# Mutating a nanobody against a Bacillales N-acetyltransferase

The target was an N-acetyltransferase from Bacillales, possibly a single domain of it: MEIKQTVNKFYVGEESQPSAEITFVPAGDQRFIIDHTFVSDDLRGQGMGLQLVERVVQHAREQGKMIVPLCPFAKKTIDQHQHLQDVLVK

The starting nanobody, numbered sequentially like the target, was: QVQLQESGGGLVQAGGSLRLSCKASGIELDFWSMTWYRQAPGKERELVALIDKDDDALTVDSVKGRFTISRDNVQNTVYLEMNNLKPEDTAVYYCNARLIGGLKEYWGQGTQVTVSS

In silico complex, binder last:
Amino acid sequence: MEIKQTVNKFYVGEESQPSAEITFVPAGDQRFIIDHTFVSDDLRGQGMGLQLVERVVQHAREQGKMIVPLCPFAKKTIDQHQHLQDVLVK
Amino acid sequence: QVQLQESGGGLVQAGGSLRLSCKASGIELDFWSMTWYRQAPGKERELVALIDKDDDALTVDSVKGRFTISRDNVQNTVYLEMNNLKPEDTAVYYCNARLIGGLKEYWGQGTQVTVSS
């Protein structure tokens, strides 16, 4: 399954009705806020949520930005994976 | 029972100002990330501003310098000060609360802001 990108979103499936998506919003010069994560029931248990969070983390690193994980799923995911925590706002 | 009640919306001319209020009950603000979202007709709901404990406030780039989020823990109320309003700020504005360190999330019913040119 290919992860696609629009301006503030990574998603799987159709852009108008994604099977999975993660939304991030620039806030200030140095930060992205992750405000929404969705994974459809037919994609659950395949690590899709983690892959989406990892993709936003990779994007933040490339942009030199930190992450505010407002979305509870994203917050929990980053808390559970130490290698993603370098981008957390302190 | 958690409830968020927005108020302060209305009709205002471009260049004007409004202050939105979100009165919270059933939560203590220090344990929640409080946010304002807006949704214009035909568009997806979008984040506008966030405030956490210790008054760490962020605004999205599209409203930076014009909007300010703040809170009053005594009144259990979150505010959105909106200055230099533009027609593109026309939307229903929603208050949102997300439990810090948890999965609970609550939405208000929204308050309409209409900016005439």

All structures and binding effects here were computed, not measured.

## G102D and L103E

In the G102D/L103E mutant, predicted recognition of the target was about the same, so the starting design remained the reference. In the binder's CDR3, Leu103 had rested against target Pro72, while Gly102 grazed it. With two acidic side chains there, the mutant could not be placed reliably, leaving no contacts to explain the tie.

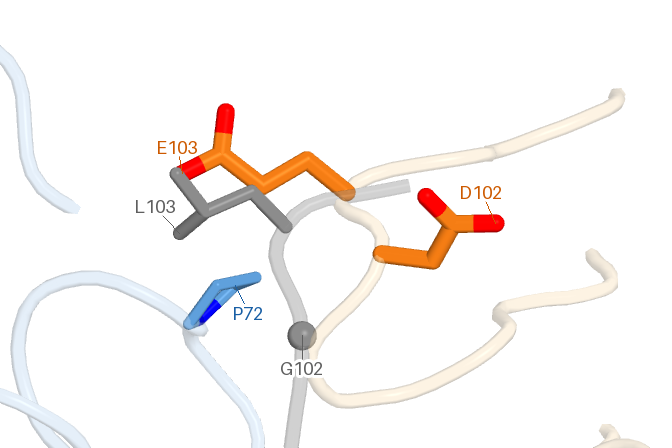
G102D and L103E beside target Pro72, with old side chains in gray, new ones in orange and target residues in blue. In every panel, a dashed line is a polar contact in that particular model; the text goes by what most predictions agree on, which may be fewer bonds.

## D56E

The model suggested that D56E left affinity lower than before, and the mutation was dropped. Asp56, in the binder's CDR2, had no consistent partner on the target. Glutamate kept the charge and added one methylene, but gave no dependable pose, so the cause of the loss was unclear.

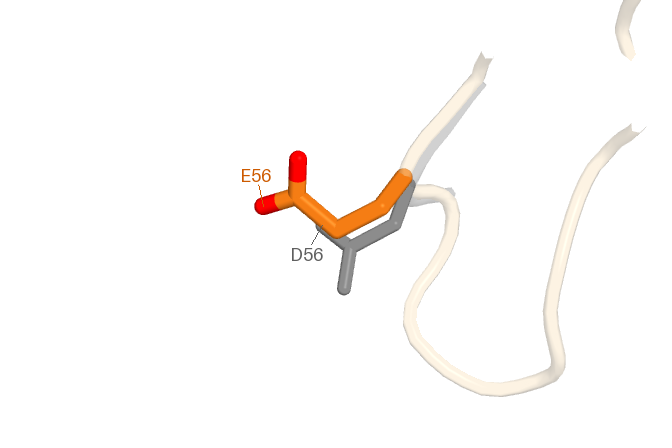
D56E laid onto the reference's pose, with no target residue near enough to draw.

## L50V

Against the target, L50V was predicted to perform worse than the reference. The binder's CDR2 Leu50 had lightly brushed a hydrophobic patch formed by target Ile33, Val68 and Leu70. The shorter valine may have fallen out of reach, though its placement was uncertain. Leucine stayed.

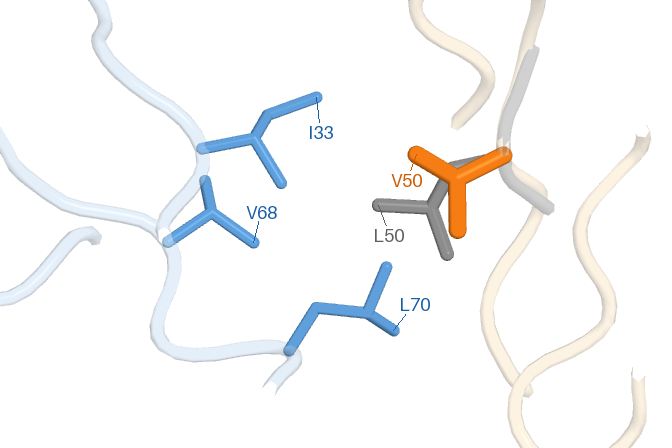
L50V laid onto the reference's pose, with target Ile33, Val68 and Leu70.

## T59W

The binder with T59W was expected to bind less avidly than the reference. Its CDR2 Thr59 had only skimmed target Ala27 and Gly28. A bulky indole may have been hard to accommodate there, but no trustworthy pose emerged to show it, and threonine was retained.

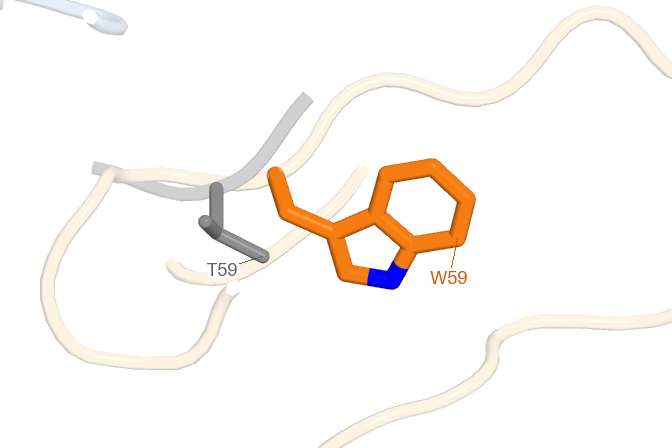
T59W, with no target residue close enough to show.

## S33Y and D56E

The computed effect of S33Y with D56E on binding was positive, and this mutant became the reference. In the binder's CDR1, Ser33 had hardly reached target Leu70, whereas Tyr33 lay against both Val68 and Leu70. The binder's Glu56 formed a salt bridge with target Arg31, where Asp56 had lacked a steady contact.

An aromatic ring offers a hydrophobic patch much more surface than serine does, and glutamate carries its charge farther than aspartate. Since D56E alone had fared worse, the tyrosine may have settled a pose in which the bridge could form, although S33Y was not tested alone.

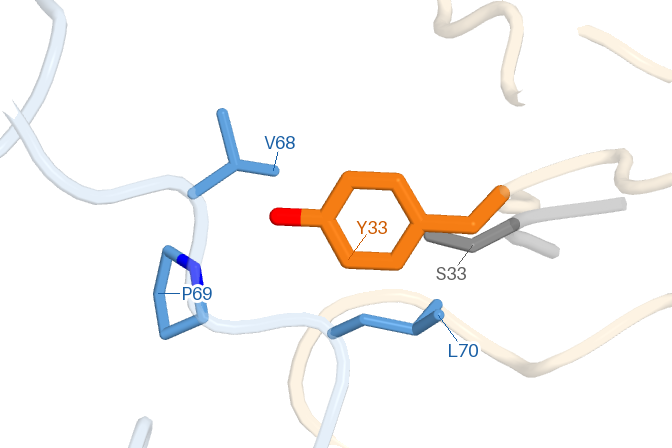
S33Y with target Val68, Pro69 and Leu70.

## Y33A

In the Y33A mutant, modelled recognition of the target was poorer. Cutting the binder's Tyr33 back to a methyl group removed the ring that had covered target Val68 and Leu70, and the pose became uncertain. Glu56 was still present, which suggested that the tyrosine mattered in its own right. It was kept.

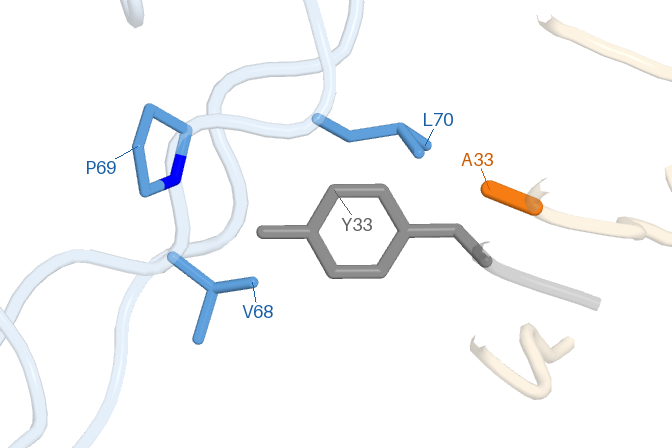
Y33A with target Val68, Pro69 and Leu70.

## T35Q

The model put affinity far lower after T35Q, so the reference stood. The binder's CDR1 Thr35 had sat against target Leu70. Glutamine is longer and ends in a polar amide, plausibly a poor match for a close hydrophobic contact, though there was no reliable pose to confirm this.

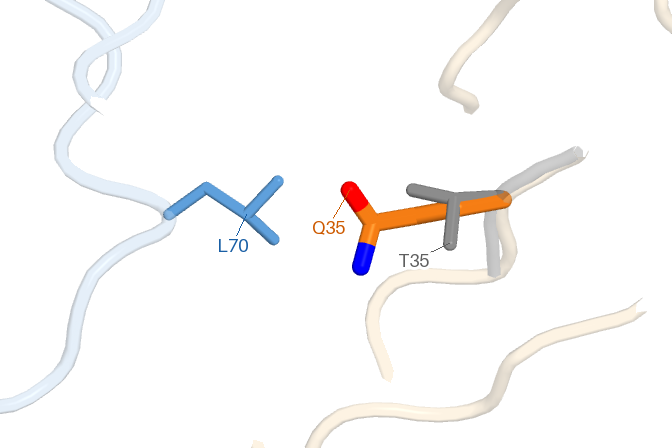
T35Q laid onto the reference's pose, beside target Leu70.

## L103E

L103E performed better than the reference in the predictions and was carried forward. The binder's Leu103 had packed against target Pro72, which Glu103 only grazed. Elsewhere, binder Thr59 gained a backbone-to-backbone hydrogen bond with target Gly28, while binder Asp61 lost its bond to that glycine and binder Leu47 lost contact with target Leu70.

The lighter touch on Pro72 did not itself explain the gain. Perhaps the binder settled slightly differently, or a charged side chain suited a partly exposed position better.

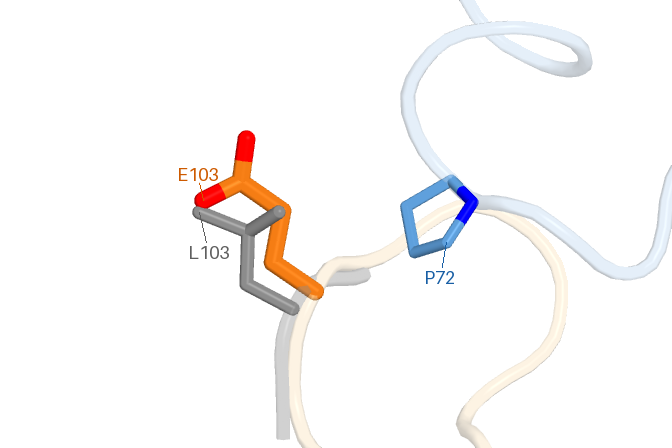
L103E beside target Pro72.

## L50F and R98G

With L50F and R98G, the binder was expected to bind far less avidly than the reference, and neither mutation was kept. By now its Leu50 nestled against target Ile33, Val68 and Leu70, and its CDR3 Arg98 lay along target Leu70 and Pro72. The mutant had no convincing pose. Phenylalanine may have crowded the patch, and glycine removed a whole contacting side chain, but their effects could not be separated.

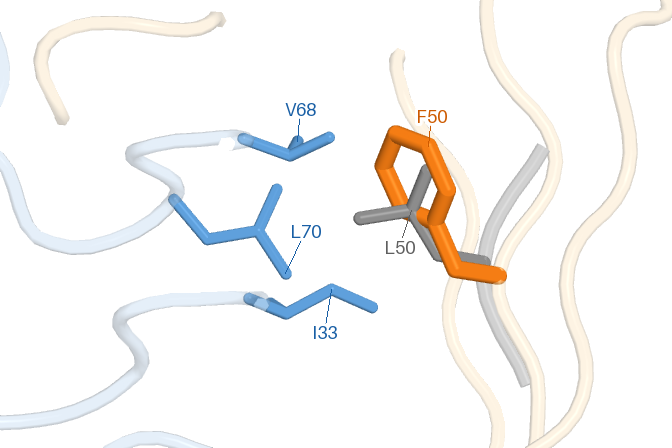
L50F with target Ile33, Val68 and Leu70.

## I100L

The predicted effect of I100L on binding was strongly negative, and isoleucine stayed. Neither side chain at this CDR3 position touched the target consistently, so the contacts offered no explanation. Moving the side chain's branch point may have altered how the binder's loop supported itself.

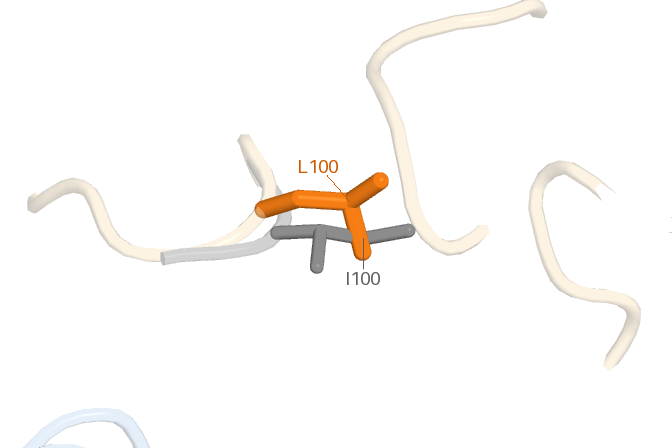
I100L, with no target residue within drawing distance.

## G102D

In the G102D mutant, computed recognition of the target was essentially intact, and the reference did not change. The binder's Asp102 brushed target Pro72 just as Gly102 had. This marginal position seemed to tolerate a small charged side chain without gaining anything from it.

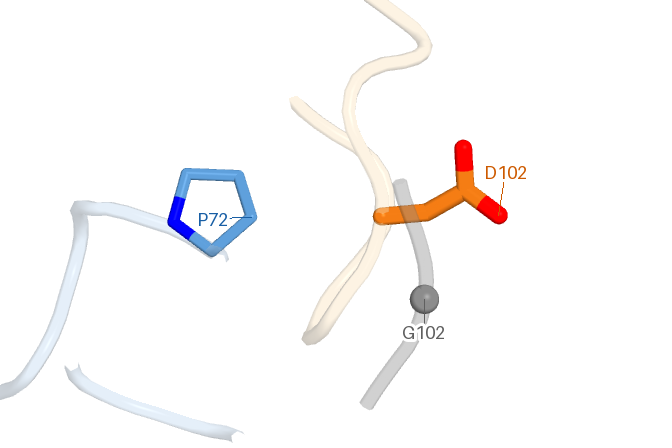
G102D beside target Pro72.

## Y33L

The model suggested that Y33L left affinity much lower than before, and it was discarded. The binder's Tyr33 had spanned target Val68 and Leu70, while the leucine mutant could not be positioned with confidence. Hydrophobicity alone was apparently insufficient, perhaps because a branched side chain lacks tyrosine's reach and flat face.

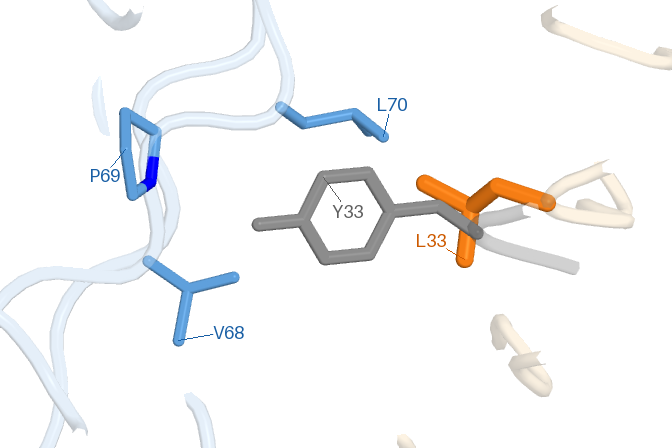
Y33L with target Val68, Pro69 and Leu70.

## T35V and L58E

Against the target, the T35V/L58E mutant was predicted to perform far worse than the reference and was set aside. The binder's Val35 preserved threonine's contact with target Leu70. In CDR2, Leu58 had leaned on target Arg31 and Ile33; Glu58 stayed against Arg31 and added a salt bridge to it, but left Ile33.

Binder Tyr37 also gained packing and a hydrogen bond with target Asp35, while binder Arg98 bonded to that aspartate's backbone and came off target Pro72. The new polar contacts may not have repaid the lost packing and the cost of stripping water from a charge. Neither mutation could be blamed individually.

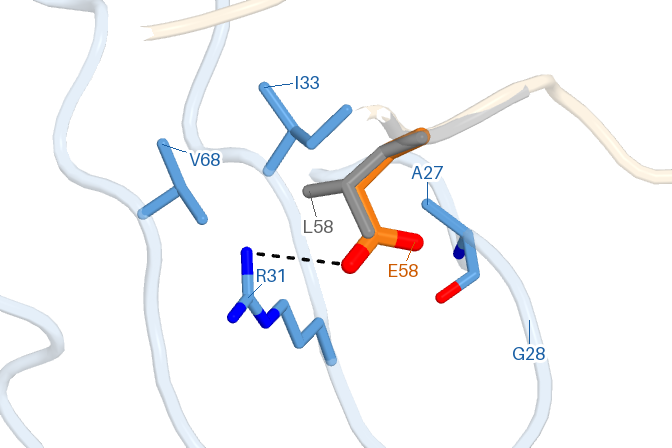
L58E with target Ala27, Gly28, Arg31, Ile33 and Val68.

## R98P

The binder with R98P was expected to bind much less avidly than the reference, so arginine remained. Pro98 scarcely reached target Leu70 and Pro72, where Arg98 had packed. Three binder residues also lost partners on the target: Leu50 its contact with Leu70, Thr59 its backbone bond with Gly28, and Lys64 its salt bridge with Asp29. Proline is short and restricts the backbone, so it may have both removed packing surface and distorted CDR3.

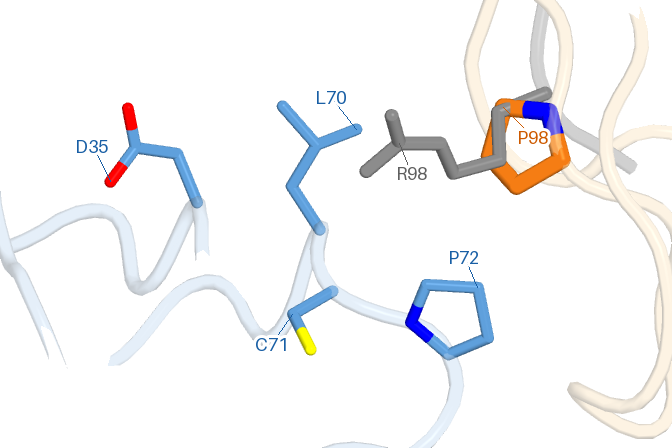
R98P with target Asp35, Leu70, Cys71 and Pro72.

## Y33W

The modelled effect of Y33W on binding was negative, and tyrosine was retained. The binder's Trp33 held on to target Leu70 and reached Pro69 and Lys75, but gave up Val68. Binder Leu50 also parted from target Ile33 and Val68, and binder Arg98 from target Pro72. The larger ring seemed to find new contacts at the expense of its neighbors' fit.

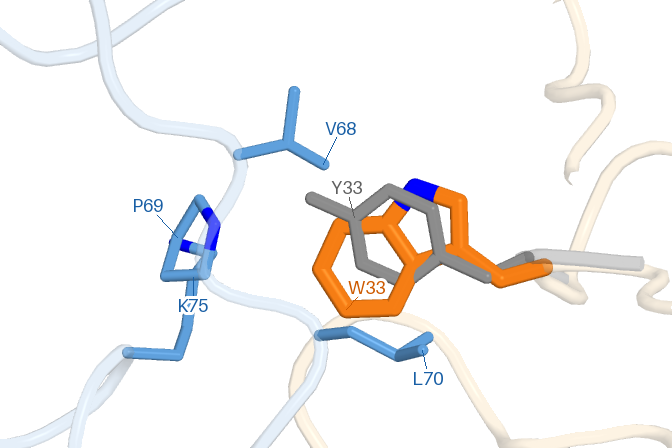
Y33W with target Val68, Pro69, Leu70 and Lys75.

## Y33F

In the Y33F mutant, predicted recognition of the target was far poorer, leaving the reference in place. The binder's Phe33 kept target Leu70 but lost Val68, and binder Leu50 lost Val68 too. The hydrogen bond to target Gly28 reverted from binder Thr59 to Asp61. Only a hydroxyl had been removed, so that group may have helped position the ring, although no hydrogen bond from it to the target was identified.

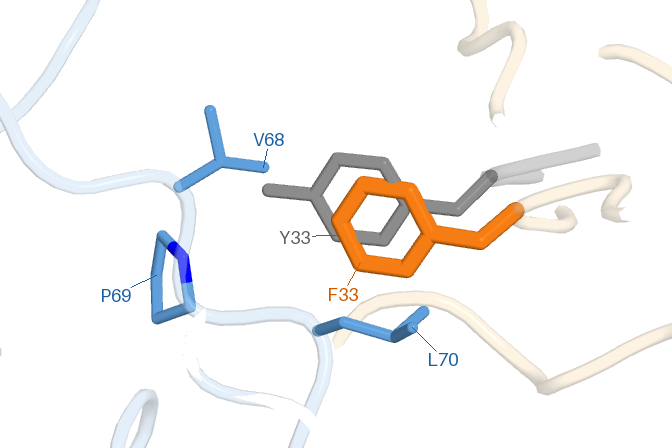
Y33F with target Val68, Pro69 and Leu70.

## L58I

According to the model, L58I left affinity far lower than before, and it was not kept. The binder's Ile58 still met target Ile33 but exchanged Arg31 for Ala27. Binder Thr35, Leu50 and Arg98 lost their packing against target Leu70, Val68 and Pro72, respectively. Branching closer to the backbone may have shifted the binder enough to loosen the wider interface.

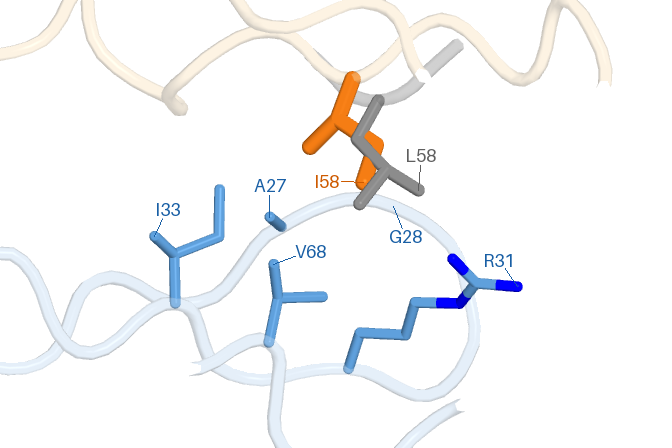
L58I with target Ala27, Gly28, Arg31, Ile33 and Val68.

## A57P

Against the target, A57P was predicted to perform better than the reference, and the mutant took its place. Neither Ala57 nor Pro57 in the binder's CDR2 made a lasting target contact, so direct interactions did not explain the gain. Proline may have stiffened the loop between Glu56 and Leu58, holding both in a useful arrangement.

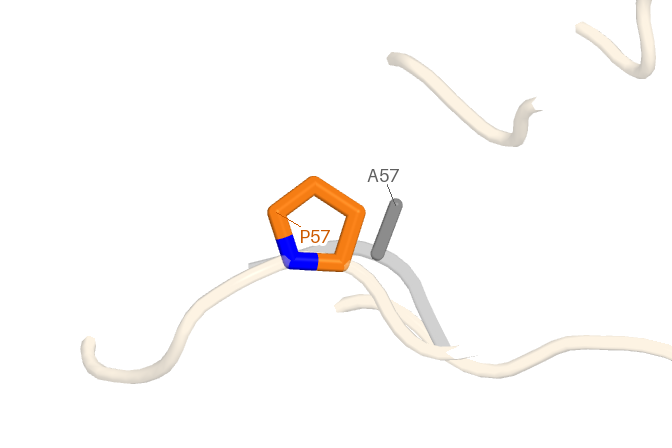
A57P, with no target residue near enough to draw.

## The final design: S33Y, D56E, A57P and L103E

The best design overall carried these four mutations and was predicted to bind far better than the starting nanobody: QVQLQESGGGLVQAGGSLRLSCKASGIELDFWYMTWYRQAPGKERELVALIDKDDEPLTVDSVKGRFTISRDNVQNTVYLEMNNLKPEDTAVYYCNARLIGGEKEYWGQGTQVTVSS

Its interface was modelled with confidence. Binder Tyr33, Thr35, Leu50 and Arg98 converged on target Leu70, while binder Leu47, Leu50 and Leu58 gathered around target Ile33.

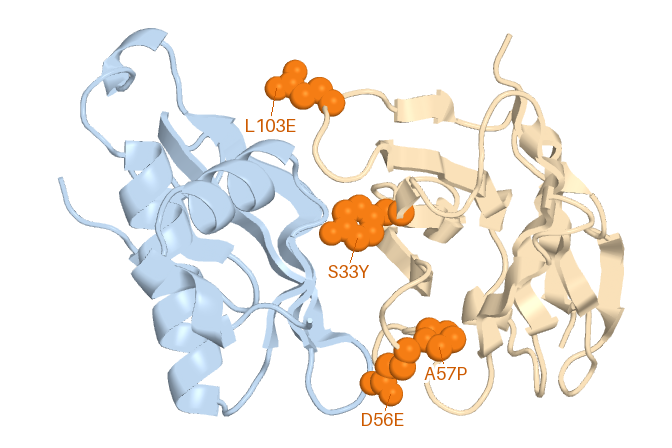
The whole final complex, with the target in pale blue, the binder in pale orange and the side chains from S33Y, D56E, A57P and L103E as orange spheres.

## What this target wants from a binder

The predictions favored closely fitted coverage of target Ile33, Val68 and Leu70. Binder position 33 did best with tyrosine, which finally covered target Val68, Pro69 and Leu70. Around it, the preferred binder residues were a compact threonine at 35, leucines at 50 and 58, and a long arginine at 98, which lay against target Leu70 and Pro72 and hydrogen-bonded to the Leu70 backbone.

The favored design also matched nearby charges. Binder Asp55 and Glu56 paired with target Arg31, and binder Lys64 with target Asp29, while binder Thr59 bonded backbone to backbone with target Gly28. Glutamate at 56 was part of a gain only alongside Tyr33. The predictions also preferred proline at binder position 57 and glutamate at 103, next to target Pro72, and were indifferent between glycine and aspartate at 102.

They argued against alanine, leucine, phenylalanine or tryptophan at binder position 33, glutamine at 35, valine at 50, tryptophan at 59 and proline at 98. Even the conservative-looking Y33F, L58I and I100L brought large predicted losses, suggesting that exact side-chain shape mattered as well as chemical class.